Side-chain substitutions in a minibinder for a DUF1203 protein

The target is a DUF1203 domain-containing protein from Pseudomonadota.

Target sequence: MSFVVTGLPAQDFQPLFGLPDEALAARGVQRMSVTAPLGFPCRISLEDRPVGDTVLLMNFEHQPADTPFRSRHAIFVGEQANKAARYVDELPPVLAARPFTSLRAFDAAGMMTDGALVAVGDLPDEIRRMLDAPGTAYLHAHYPGRGCFAARIARA

Starting minibinder sequence: QKPKSDEDLQDMLYFALLGFQKFVQENYGEVTPKQLKMFKDYWQENKDLFRYVKNAEEFSELNLEFSKKFVREKLPEELAKR

A model of the two together, with the target as the first chain:
């Protein structure tokens, strides 16, 4: 079966782009300069942003469902990211560049139905396994350790 | 060996909830959102117990023991009998 990894809609964040630092801070958002080739994964483009770009750091509710699995975490979005990424049957750079990914499977109500810590080499097969299970509506990929939301994954 | 940070424990929490959910389903029947929320709060109050787990297997074993204790001590009588 085919899967797709999608970035967050760029239009949800574009009103923040180019705002002065004070206006961003009033909304709980911090602008940062990218200082290393890894470590600034953009949730819109699903790429680590290149050195010299700017990113916006904010708290984002990636699982808003009214269940005990409701969750939010800090994310980066790149100010130069103007179009949500879409990767079919392949891993985006933000996942491909990490040795492990924490996968969470959810039903349509936002209840977690499965989960695993997965080595990058096994990740496409584990994504397909979870999406093939009855009741799975979508997956979320998280970075292990700190638990930050990385990407949404669904059947293509 | 370094202890897990509070941030490390955030991801572990959701796997703990999943494990508890599966344990209740396998032994008692469907788990309710209220029971999951009670477990979530209790796990967070006791998260220091999980700071030195070395891997997923050790975590799963410890979380199963923790889940059994929670059922015995904190849940309604019908679940505590199992």
């Amino acid at each position: 079966m085919s899967f797709v990894v999608t970035g967050l809609p760029a239009q949800d964040f574009q009103p923040l782009f180019g705002l002065p630092d004070e206006a961003l801070a009033a909304r709980g958002v911090q602008r940062m300069s990218v200082t290393a080739p890894l470590g600034f994964p953009c949730r819109i483009s699903l790429e680590d942003r290149p050195v010299g770009d700017t990113v916006l750091l904010m708290n984002f509710e990636h699982q808003p469902a009214d269940t005990p699995f409701r969750s939010r975490h800090a994310i980066f979005v790149g100010e130069q990211a103007n179009k949500a990424a879409r990767y079919v049957d392949e891993l985006p750079p933000v996942l491909a560049a990490r040795p492990f990914t924490s996968l969470r499977a959810f039903d349509a109500a936002g209840m977690m139905t499965d989960g695993a810590l997965v080595a990058v080499g096994d990740l496409p097969d584990e994504i397909r396994r979870m999406l093939d299970a009855p009741g799975t509506a979508y997956l979320h990929a998280h970075y292990p350790g700190r638990g930050c939301f990385a990407a949404r994954i669904a059947r293509a | 060996q370094k202890p897990k940070s509070d941030e490390d424990l955030q991801d572990m929490l959701y796997f703990a909830l999943l494990g508890f959910q599966k344990f209740v389903q396998e032994n008692y029947g469907e788990v309710t959102p209220k029971q999951l929320k009670m477990f979530k709060d209790y796990w967070q109050e006791n998260k220091d117990l999980f700071r030195y787990v070395k891997n997923a297997e050790e975590f799963s074993e410890l979380n199963l023991e923790f889940s059994k204790k929670f059922v015995r001590e904190k849940l309604p009588e019908e679940l505590a009998k199992r």

All structures and effects on binding described here are computed predictions that have not been tested by experiment.

The first trial makes the substitution Y14Q in the binder's first helix, and it ranks higher than the starting design. The tyrosine lies against target F69, S71 and R104 and hydrogen bonds to the backbone of R70, whereas glutamine keeps only the F69 contact. Around it, binder Q10 moves its hydrogen bond from target H73 to the R72 backbone, binder F15 reaches target R104, and binder L17 reaches target P68. The slimmer side chain may let its neighbors settle better. This variant becomes the incumbent, the design on which further substitutions are made and judged.

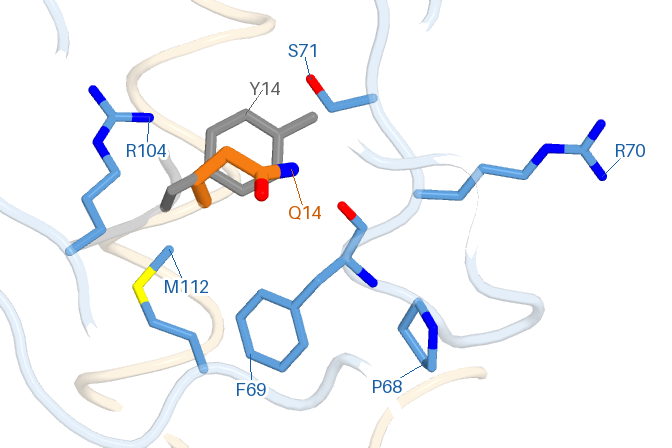
Y14Q near target F69, R70, S71 and R104, with the old side chain in gray, the new one in orange and target residues in blue. Throughout, dashed lines are the polar contacts of just the one model drawn; only those that persist from model to model count as bonds in the text.

L17W, a turn along the same helix, comes out far behind in the prediction. Leucine rests against P68 and F69 in a target loop, but with tryptophan the binder cannot be placed reliably. The large double ring probably needs more room than this spot offers.

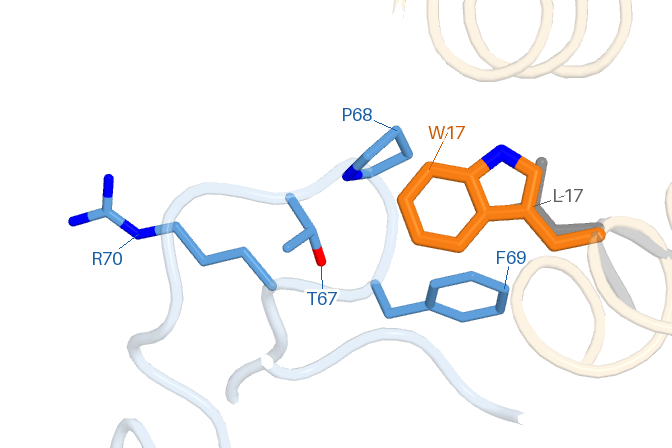
L17W laid onto the earlier design's pose, beside target P68 and F69.

With D11L, also in the first helix, the design ranks far lower. The aspartate forms a salt bridge with R104 on a target strand and touches target G147. The leucine variant has no dependable bound model, plausibly because it puts a greasy group where the arginine had a charged partner.

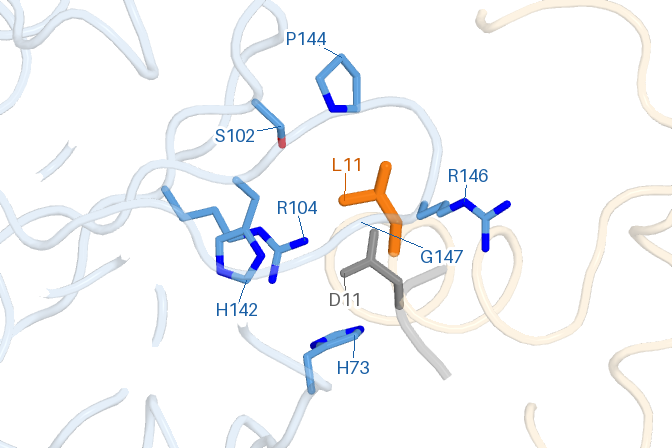
D11L with target S102, R104 and G147.

D11N, which keeps the aspartate's shape but removes its charge, ranks lower than the incumbent. Asparagine still touches target G147 and replaces the salt bridge to R104 with a hydrogen bond. Binder E7 and Q14 pick up contacts with target H73 and R104 respectively, while binder F15 loses target G115. Together, the two trials here suggest that a polar group does part of the job and a negative charge does it better.

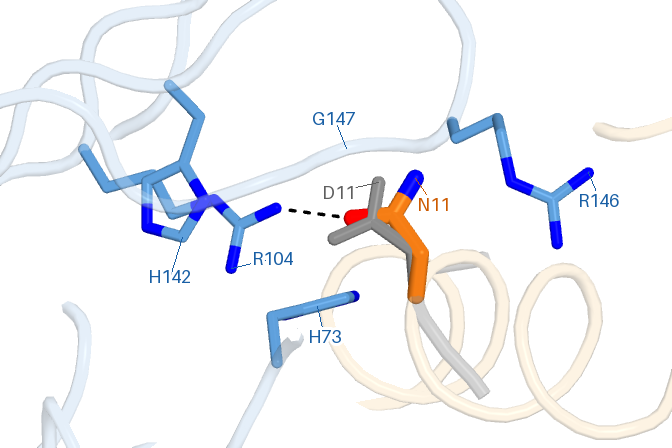
D11N among target H73, R104 and G147.

The substitution F15A puts the design far behind in the prediction. This first-helix phenylalanine lies across target R104 and G115, and once it is cut back to alanine the binder's position becomes uncertain. Glycine leaves a strand's backbone open to a flat ring, and a methyl group is probably too small to cover that surface.

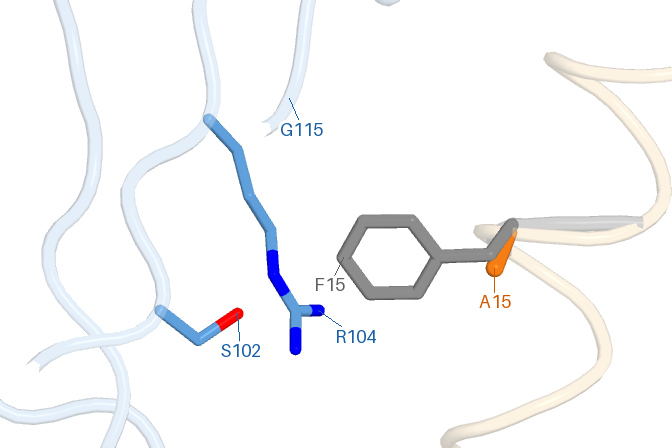
F15A overlaid on the earlier design's pose, with target S102, R104 and G115.

Next comes L18V, which ranks far lower. From the first helix, leucine spans target M112, T113 and D114, while the valine variant yields no trustworthy arrangement of the complex. Valine is also hydrophobic, but it is shorter and its branching next to the backbone suits helices less well. Either difference could be responsible.

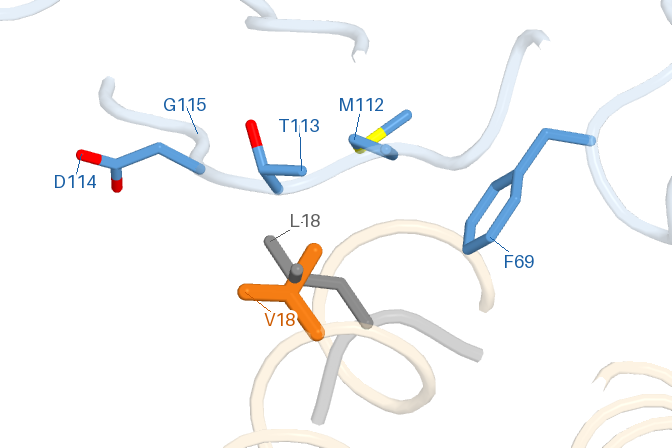
L18V facing target M112, T113 and D114.

Back at binder position 14, Q14L comes out behind in the prediction. Leucine meets target F69 as glutamine does, and binder F15 gains a contact with target M112, but binder Q10 loses its hydrogen bond to the target's R72 backbone. A purely hydrophobic side chain may be a poorer match for a site bordered by the target's polar S71 and R104.

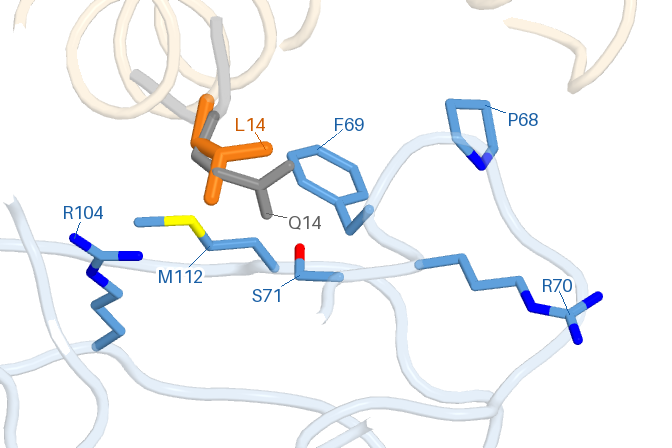
Q14L near target F69, S71, R104 and M112.

Trimming the same residue with Q14A ranks lower than the incumbent. Alanine only grazes target F69, R104 and M112, and binder F15 again gains M112. The hydrogen bond from binder Q10 survives this time, so its loss cannot explain both results. Since glutamine outranks tyrosine, leucine and alanine, the position seems to suit a medium-sized polar side chain, and Q14 stays.

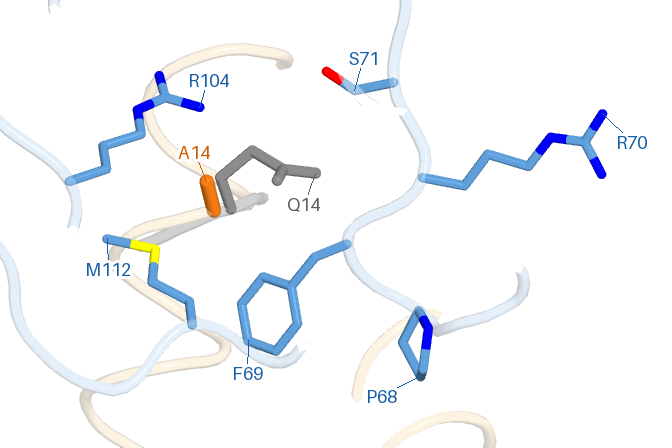
Q14A with target F69, R104 and M112.

K22R, farther along the first helix, ranks about level with the incumbent. Lysine and arginine each form a salt bridge with target D114, so either positive group appears to serve. The lysine is retained.

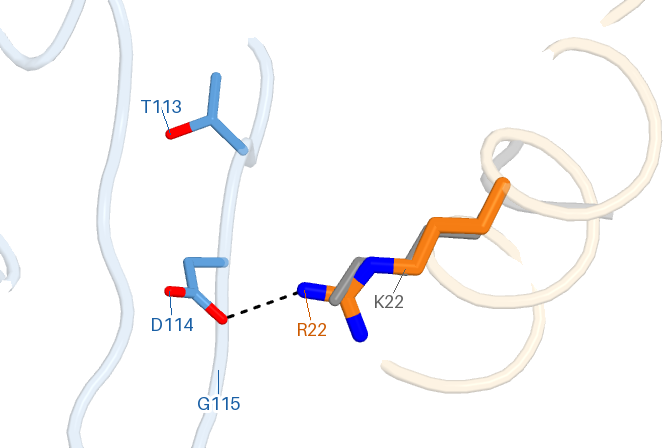
K22R beside target T113, D114 and G115.

In the binder's second helix, K40Q comes out far behind in the prediction. Like lysine, glutamine touches target P68 and hydrogen bonds to its backbone. The losses lie elsewhere: binder Q10 gives up its bond to the target's R72 backbone, and binder L36 parts from target F69. Lysine's charge or reach may help position the binder, but the contacts do not readily explain so large a drop.

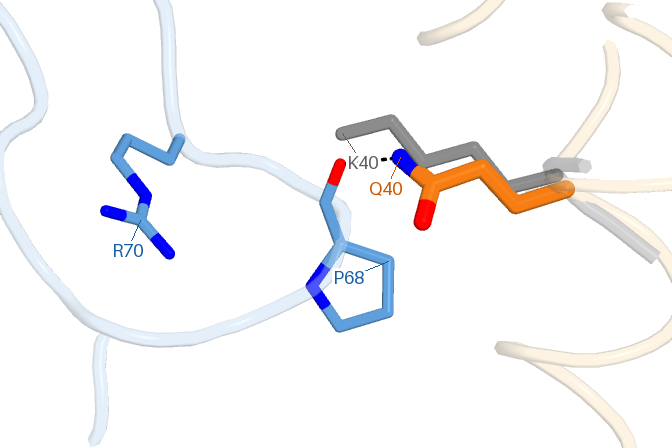
K40Q next to target P68 and R70.

P33L, near the beginning of the second helix, ranks far higher. Proline only brushes target P68, whereas leucine settles against target M111. The likely benefit is a hydrophobic partner for that methionine, although replacing a rigid proline may also let the helix adjust. The new incumbent carries Y14Q and P33L.

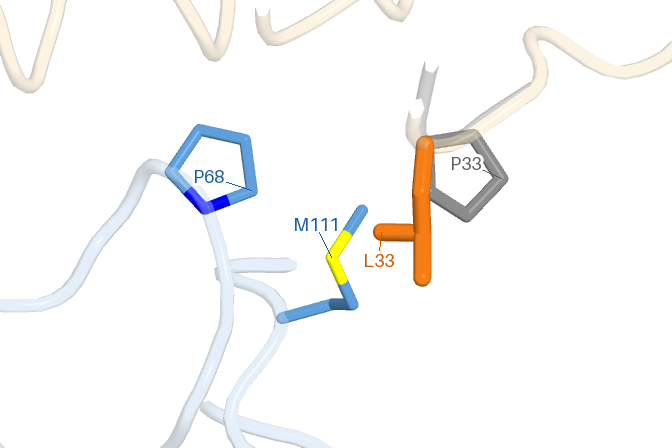
P33L with target P68 and M111.

One helical turn later, K37W comes out ahead in the prediction. Lysine makes only glancing contact with target P68, while tryptophan lies against both T67 and P68. Aromatic rings often stack well on proline, and there seems to be room here for the bulk that binder position 17 does not accept. K37W joins Y14Q and P33L in the incumbent.

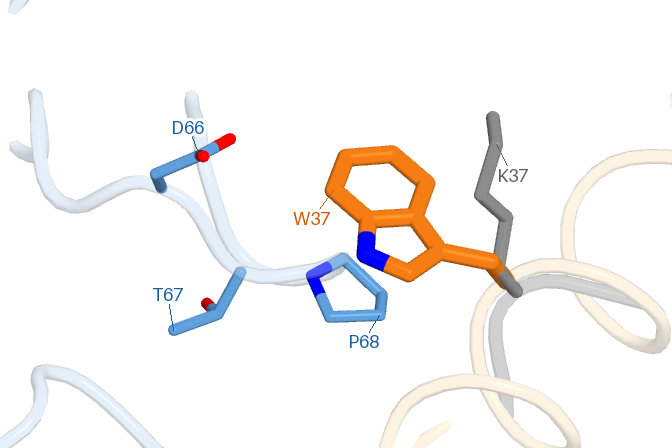
K37W alongside target D66, T67 and P68.

Changing that residue again with W37M gives a design that ranks lower. Methionine keeps the contact with target P68 but loses T67, which suggests that a flexible hydrophobic chain covers this loop less well than a broad ring. The tryptophan stays.

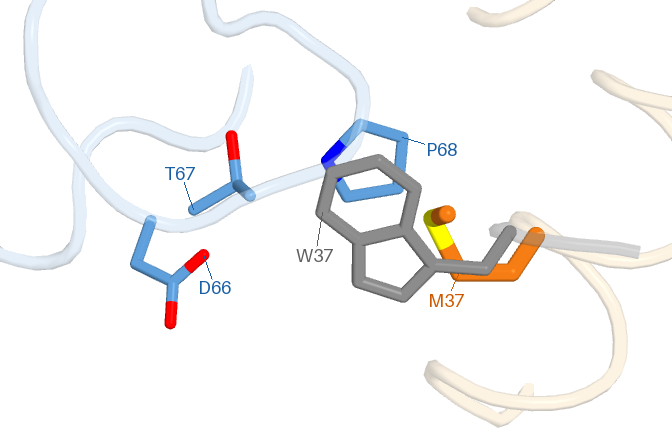
W37M at target D66, T67 and P68.

Q10H, in the first helix, comes out roughly even in the prediction. Histidine preserves glutamine's hydrogen bond to the target's R72 backbone, adds one to target S71 and leans against target H73. The extra contacts bring no clear advantage, perhaps because polar groups must give up bonds to water to make them. The incumbent keeps Q10.

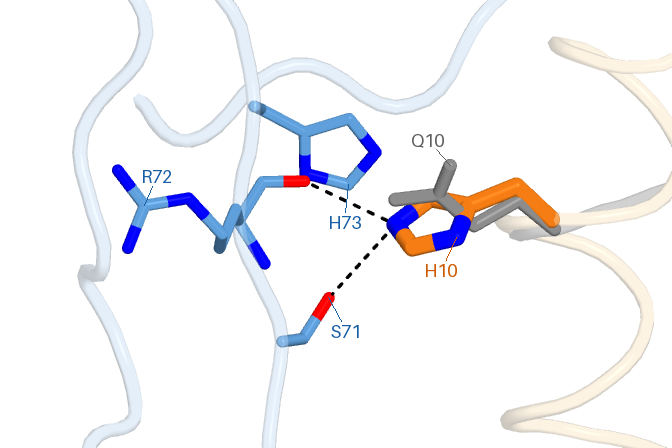
Q10H beside target S71, R72 and H73.

With F15K, the design ranks far lower. The phenylalanine covers target R104 and G115, and the lysine variant cannot be assigned a reliable position on the target. A positive charge beside R104 may be unfavorable, but uncharged alanine also falls far behind here, so loss of the ring is the simplest shared explanation.

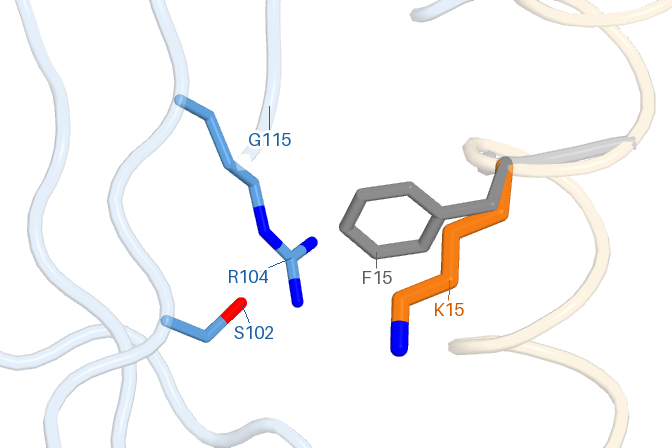
F15K superimposed on the earlier design's pose, near target S102, R104 and G115.

L36A, in the second helix, leaves the ranking essentially unchanged. Leucine touches target P68 and M111, and alanine keeps only P68. Meanwhile binder Q21 gains a contact with target F69 and binder L33 with target T67, which may offset the loss. L36 remains in the incumbent.

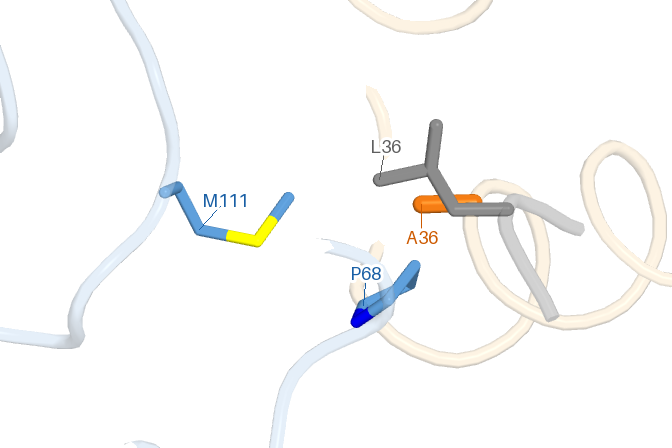
L36A with target P68 and M111.

The best design in the series combines Y14Q, P33L and K37W. It comes out far ahead of the start in the prediction, and its interface is modeled with confidence.

Final minibinder sequence: QKPKSDEDLQDMLQFALLGFQKFVQENYGEVTLKQLWMFKDYWQENKDLFRYVKNAEEFSELNLEFSKKFVREKLPEELAKR

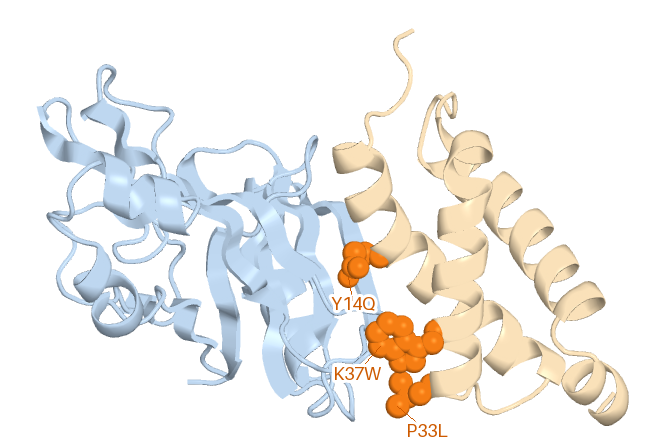
The whole final complex, with the target in pale blue, the binder in pale orange and the side chains changed by Y14Q, P33L and K37W as orange spheres.

Against this target, the predictions favor a closely fitted first helix. It offers a negative charge at binder position 11 for target R104, an aromatic ring at 15 over target R104 and G115, a leucine at 17 for target P68 and F69, and another at 18 for target M112 through D114. Glutamine is the best of the residues tried at binder position 14, next to target F69.

On the second helix, they favor leucine at 33 against target M111, tryptophan at 37 across target T67 and P68, and lysine at 40 by the P68 backbone. There is more freedom at binder positions 10, 22 and 36, where histidine, arginine and alanine respectively make little difference.

The changes to avoid, for predicted binding, are removing the charge at binder position 11 or 40, giving up the ring at 15 or 37, putting a bulky ring at 17, and shortening the leucine at 18.